Mutating a minibinder against a Brachyspira aalborgi ankyrin repeat protein

The target, an ankyrin repeat domain-containing protein or possibly one domain of it: MSCAMDFREFNTNKGEIIIPNNKEELELMQACKNGDLEKVKSLVEANKYNNNILKKAKSIALSNLRLDVVSYIQKEMAKNDLDKILPKDDHTDLQ

The starting 94-residue minibinder: MSEEELEKLFDEFAKSLLDVSIEEMMRALEKLMKLIVKYVKEEYKELREEGMSKREARRKARELAFFLFKLWDRVRELLVKHRKKKAKEEEESQ

A model of the two together, with the target as the first chain:
């Protein structure tokens, strides 16, 4: 029987089960659960996580009351959303 | 809305959350961040509709976003400090 701490599964305080799809997602979710803000920052800077994955990682951090990690991820998600509406000049991209 | 008016609004927001649960506080901070993104998107669209170039509208929207993220961080810091102070006072009154 797998336990709640199996690195392949993450449980939220609402009973949701989150399963990372690859090693990079697993590392992020482990760091979020552990509250390791420096590791979370390093992973997010090195990898391209979409907001679907970041939302899951945030949920894990919140369930473990890792407030500084939750806040960091919330800000990164907002930056990603703004990048979609404040891109580089479309004229340059249309080449 | 002026930067001074926005600062006051964020301060009132922080005051409303001083004594709520940690879960409620974090949800409110999340809602505020979503509102910031929406507000910046609306500002960009308005500037474009007024005829501003994409480059200039993006620049102004980025400046607004930076300012609002700073206010958001300030609110978060105040709320976290308040919770630490409250927890310490409870520990000392044991």
């Amino acid at each position: 029987m797998s336990c709640a701490m199996d690195f392949r599964e993450f449980n939220t305080n609402k009973g949701e089960i989150i399963i990372p799809n690859n090693k990079e997602e697993l590392e992020l979710m482990q760091a979020c659960k552990n509250g390791d803000l420096e590791k979370v920052k390093s992973l997010v800077e090195a990898n391209k996580y979409n907001n679907n994955i970041l939302k899951k990682a945030k949920s894990i951090a919140l369930s473990n009351l890792r407030l500084d990690v939750v806040s960091y991820i919330q800000k990164e998600m907002a930056k990603n959303d703004l990048d979609k509406i404040l891109p580089k000049d479309d004229h340059t991209d249309l080449q | 809305m002026s930067e001074e008016e926005l600062e006051k609004l964020f301060d009132e927001f922080a005051k409303s959350l001083l004594d709520v649960s940690i879960e409620e506080m974090m949800r409110a901070l999340e809602k505020l961040m979503k509102l910031i993104v929406k507000y910046v998107k609306e500002e960009y669209k308005e500037l474009r509709e007024e005829g501003m170039s994409k480059r200039e509208a993006r620049r102004k929207a980025r400046e607004l976003a930076f300012f609002l993220f700073k206010l958001w961080d300030r609110v978060r810091e105040l709320l976290v400090k308040h919770r630490k102070k409250k927890a310490k006072e409870e520990e000392e009154s044991q």

The site ran along a helical stretch of the target, from a hydrophobic patch (L62, L65, L67, V70), past polar S71, Q74 and K75, to a second hydrophobic stretch (A78, L82, I85) and the loop at L86 and P87. The binder met it with its second and third helices. All complexes here were modeled, and all binding outcomes are predictions rather than measurements. Each mutation was made in the binder and compared with the baseline, the best design up to that point.

The first mutant, E23N, replaced a helix 2 glutamate that had no consistent contact with the target. It was predicted to impair binding severely, and no reliable complex emerged. The contacts did not explain this, though asparagine's poor fit to helices may have contributed.

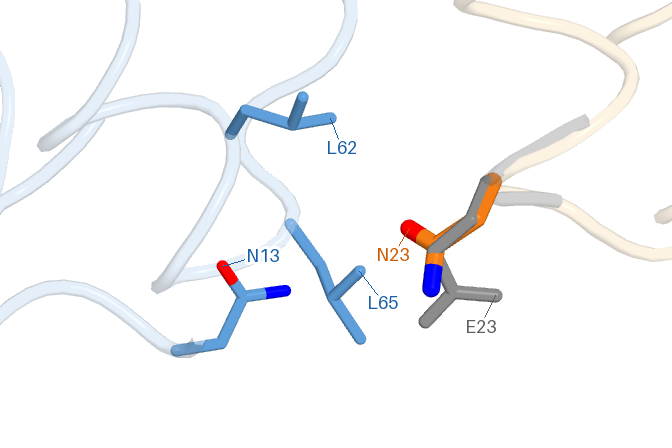
E23N near target N13, L62 and L65, with the old side chain in gray, the new one in orange and target residues in blue. These views use one predicted model apiece and draw its polar contacts as dashes; the text goes by what most predictions agree on, which may be fewer bonds.

D73Y changed a helix 3 aspartate that lay against target K75 and formed a salt bridge with it. The mutation was predicted to be strongly deleterious, leaving the binder's placement uncertain. Tyrosine cannot supply the negative charge, so losing the ion pair was a plausible cause.

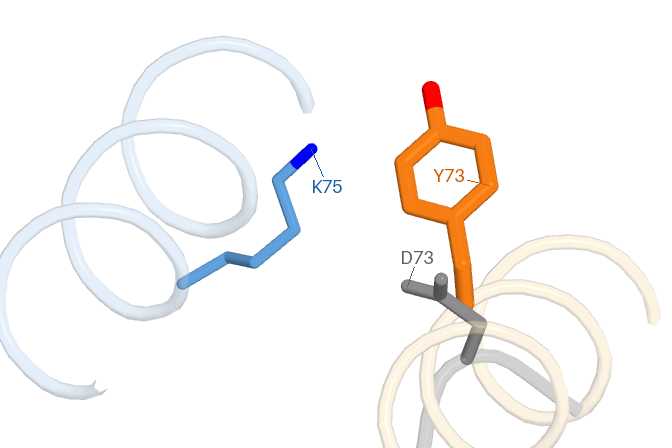
D73Y beside target K75.

In helix 2, E30W replaced a glutamate that paired with target K58 and rested on Q74. A large loss of binding was predicted, with no trustworthy docking arrangement. The mutation removed a charge and added a bulky double ring, and this mutant alone could not separate the two effects.

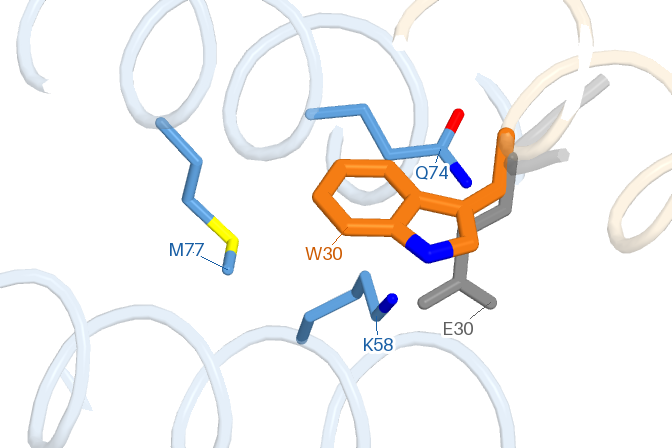
E30W with target K58, Q74 and M77.

W72Y altered a helix 3 tryptophan lying across target S71, Q74 and K75. It was predicted to improve binding and became the baseline. The tyrosine still packed against S71 and K75 and added a hydrogen bond to the S71 backbone, suggesting that a smaller ring with a hydroxyl suited this polar surface. Elsewhere, binder E23 reached target L65 and binder R55 paired with target D89, although binder R62 approached the like-charged target K88.

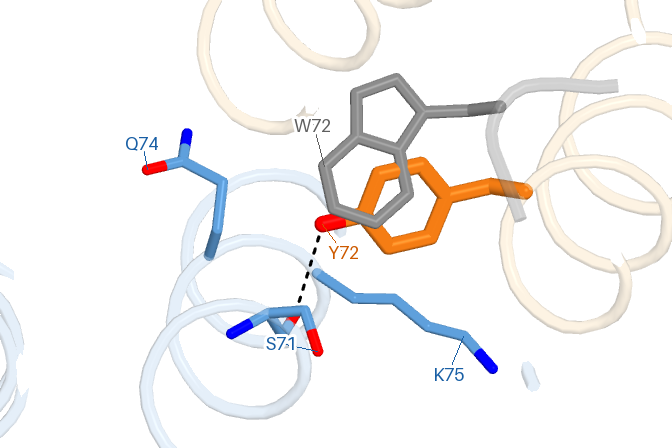
W72Y against target S71, Q74 and K75.

R58K exchanged the helix 3 arginine resting on target L86 and P87 for another positive residue. It was predicted to impair binding sharply. Lysine kept those contacts, but binder R62 drew away from target K88 and binder Y72 lost its backbone hydrogen bond. A subtle shift of the whole interface may have been responsible, since the local contacts offered no explanation.

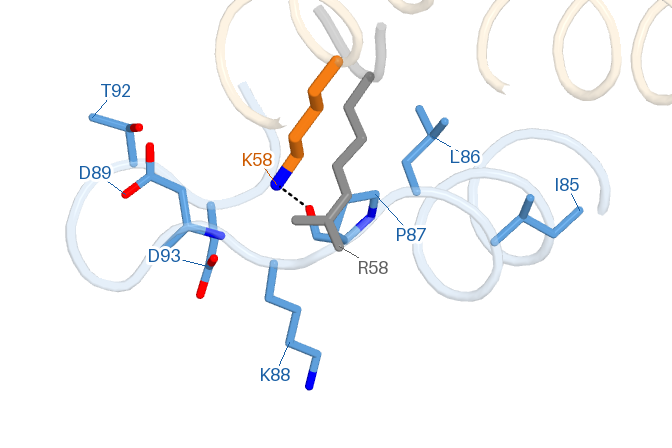
R58K beside target I85, L86, P87, K88 and D89.

R58Y put an aromatic ring in place of the same arginine on target L86 and P87. This was predicted to be highly deleterious, and the model found no convincing complex. A broad, rigid ring may have fitted poorly against the loop.

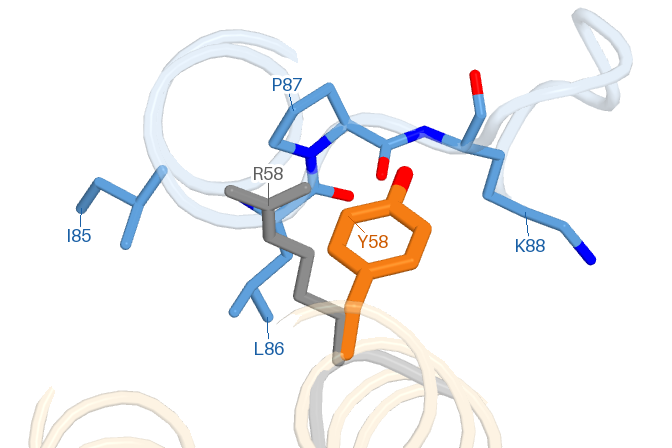
R58Y laid onto the earlier design's pose, near target I85, L86, P87 and K88.

A65M lengthened a helix 3 alanine that only grazed target L82. Predicted binding fell steeply. Methionine did pack against L82, and binder Y72 and R76 gained hydrogen bonds to target Q74 and S71. However, binder E23 and M26 left target L65, and the bridge from binder R55 to target D89 broke. The added bulk may have levered the binder away at both ends of the site.

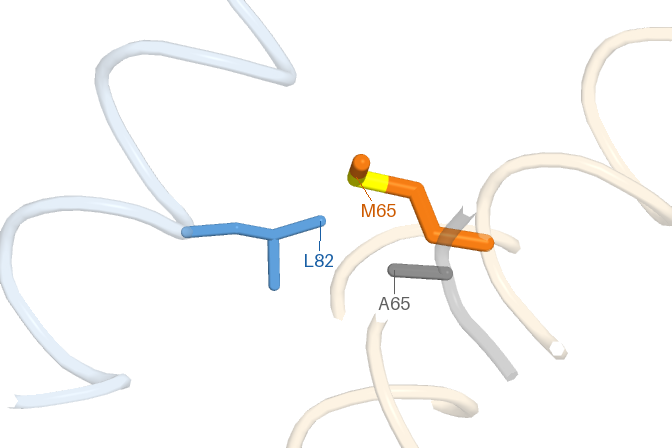
A65M next to target L82.

Further along helix 3, R83V replaced an arginine that scarcely reached target L67. The mutation was predicted to be beneficial and joined W72Y in the baseline. Valine had just as little contact, but binder V80 now packed on L67 and binder R58 on target K88. Binder I22 lost its packing on L67, and binder R62 its contacts with target L86. Removing a long, positive side chain may have let the helix settle differently.

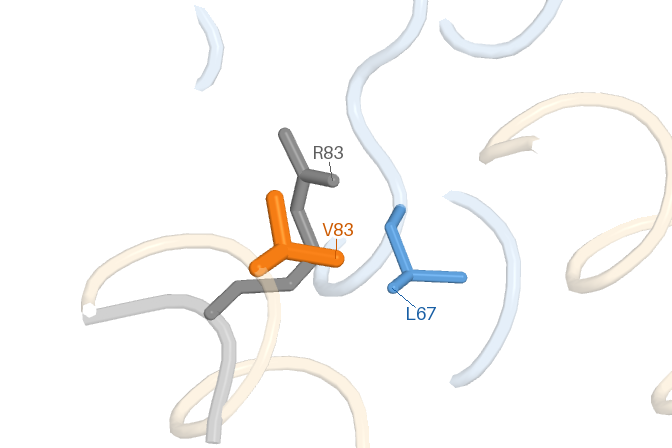
R83V near target L67.

I22W enlarged a helix 2 isoleucine that by then only brushed target L65 and L67. It was predicted to impair binding greatly, and no dependable pose was obtained. Although these leucines offered a hydrophobic surface, there was probably too little room for tryptophan.

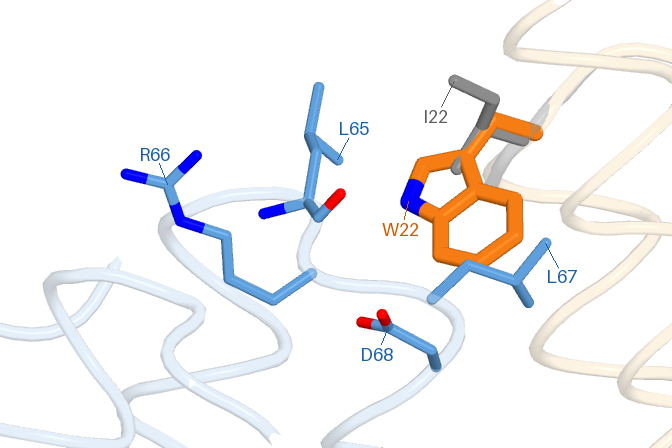
I22W laid onto the earlier design's pose, with target L65, R66, L67 and D68.

L79W changed a helix 3 leucine in marginal contact with target L67. The prediction was strongly deleterious, with the complex left unresolved. The large indole ring may have crowded the interface or the binder's own helices.

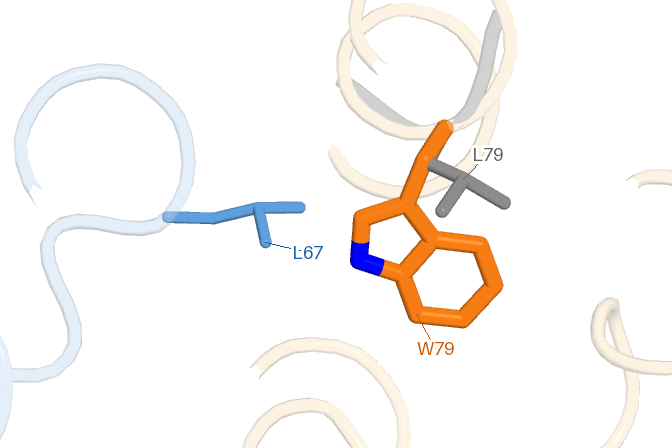
L79W laid onto the earlier design's pose, beside target L67.

R76S shortened a helix 3 arginine that leaned on target S71. It was predicted to improve binding and was carried forward with W72Y+R83V. The serine hydrogen-bonded to S71, and binder Y72 gained a further hydrogen bond to that residue. Binder V37 also packed on target L82, and binder R58 paired with target D89. A small polar side chain probably allowed a closer approach around S71.

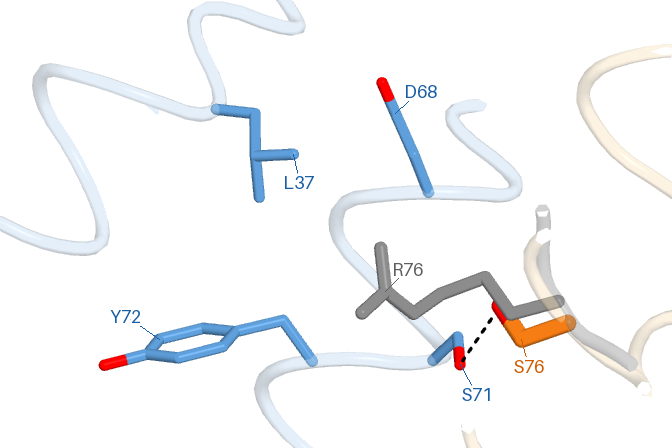
R76S with target L37, D68, S71 and Y72.

R58T replaced an arginine that now packed on target L86 and P87, hydrogen-bonded to the P87 backbone and bridged to D89. It was predicted to be neutral, and the baseline was kept. Threonine retained only the L86 contact, so arginine's polar interactions appeared dispensable in this background. Lysine and tyrosine had been tried on an earlier baseline, which prevented a clean comparison.

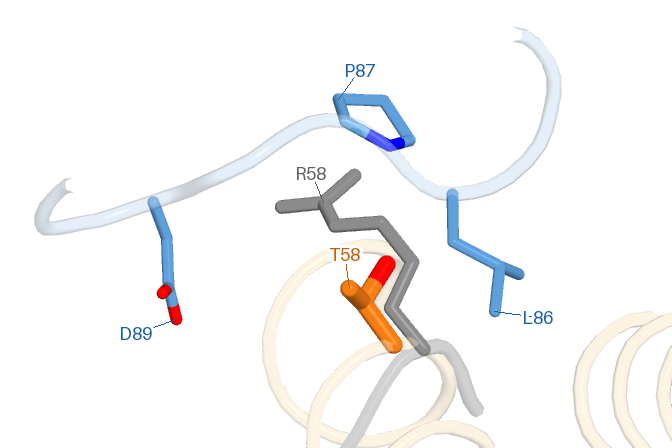
R58T with target L86, P87 and D89.

E30F removed the glutamate paired with target K58. Predicted binding hardly changed, and the mutation was not adopted. Phenylalanine packed on target Q74, to which binder Y72 also hydrogen-bonded, while binder V37 left target A78 and L82 and binder R58 lost its salt bridge. Charge at position 30 thus seemed replaceable, and the earlier tryptophan may have suffered from its size or its different background.

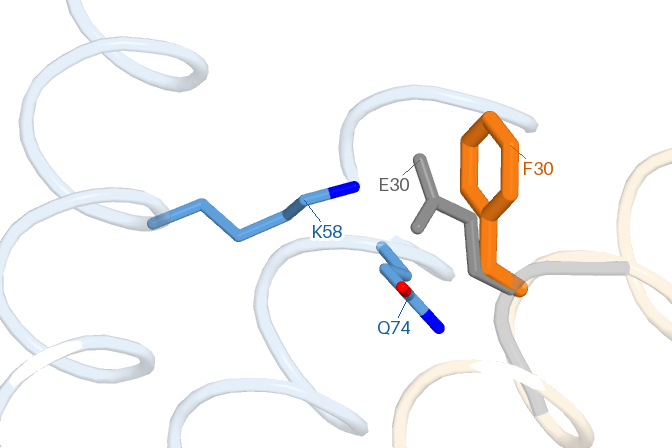
E30F with target K58 and Q74.

E23F replaced a glutamate that had come to rest on target L65. It was predicted to be neutral, leaving the baseline in place. The ring packed on target L62 instead, while binder V37 lost target L82 and binder R58 lost its bridge to D89. Gains and losses may have canceled. Lost charge alone now seemed an unlikely explanation for the E23N result.

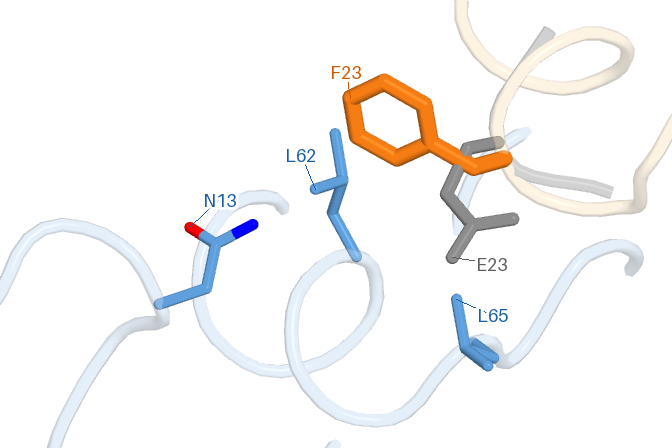
E23F near target N13, L62 and L65.

V83E put a negative charge in place of the valine at the fringe of target L67. No appreciable change in binding was predicted, so valine stayed. Glutamate also made little contact, while binder R62 gained a hydrogen bond to the target P87 backbone and left L94. The earlier predicted benefit therefore probably came from removing arginine, not from valine's hydrophobicity.

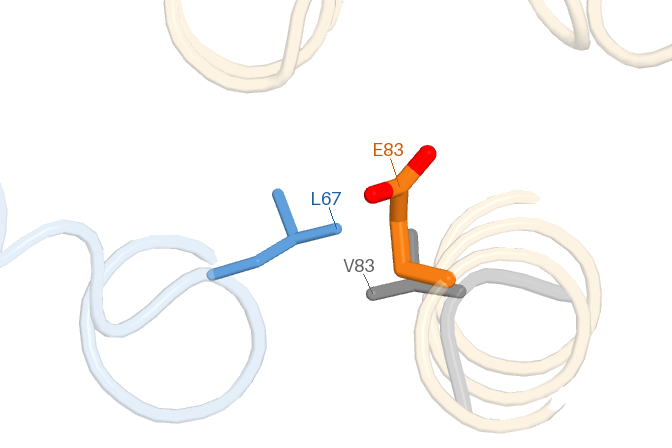
V83E near target L67.

L79F swapped the leucine skimming target L67 for a single aromatic ring. It was predicted to be neutral and was not retained. Phenylalanine likewise only skimmed L67, while binder Y72 gained a hydrogen bond to target Q74 and binder V37 lost target L82. The position seemed to have room for this ring, though not for tryptophan in the earlier baseline.

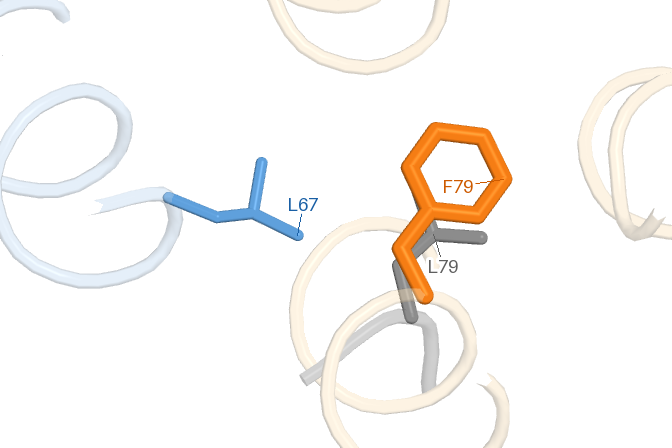
L79F beside target L67.

The best design overall was W72Y+R76S+R83V, which had a confidently modeled interface and was predicted to bind far better than the start.

Its sequence: MSEEELEKLFDEFAKSLLDVSIEEMMRALEKLMKLIVKYVKEEYKELREEGMSKREARRKARELAFFLFKLYDRVSELLVKHVKKKAKEEEESQ

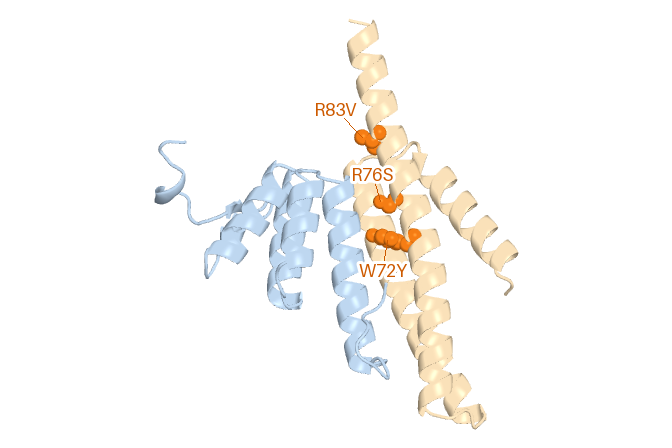
The final complex, with the target in pale blue, the binder in pale orange and side chains that differ from the start as orange spheres.

The predictions favored a binder that covered both hydrophobic regions of this target. Binder I22, M25, M26 and V80 covered the patch around target L65 and L67, while M33, V37, V40, K41, Y44, A61 and F69 lined the stretch from target A78 to L86. Apart from I22, these positions were not mutated, so their importance was inferred from contacts. At the polar center, the predictions favored tyrosine at binder 72 and a small hydrogen-bonding residue at 76, both engaging target S71, with aspartate at 73 facing target K75. Binder 83 did better with valine or glutamate than with arginine.

The salt bridges from binder E30 and R58 looked optional, but their replacements mattered: phenylalanine at 30 and threonine at 58 were tolerated, whereas lysine and tyrosine at 58, and asparagine at 23, were disfavored. Above all, the predictions argued against added bulk in the form of tryptophan at 22, 30 or 79, tyrosine at 73, or methionine at 65.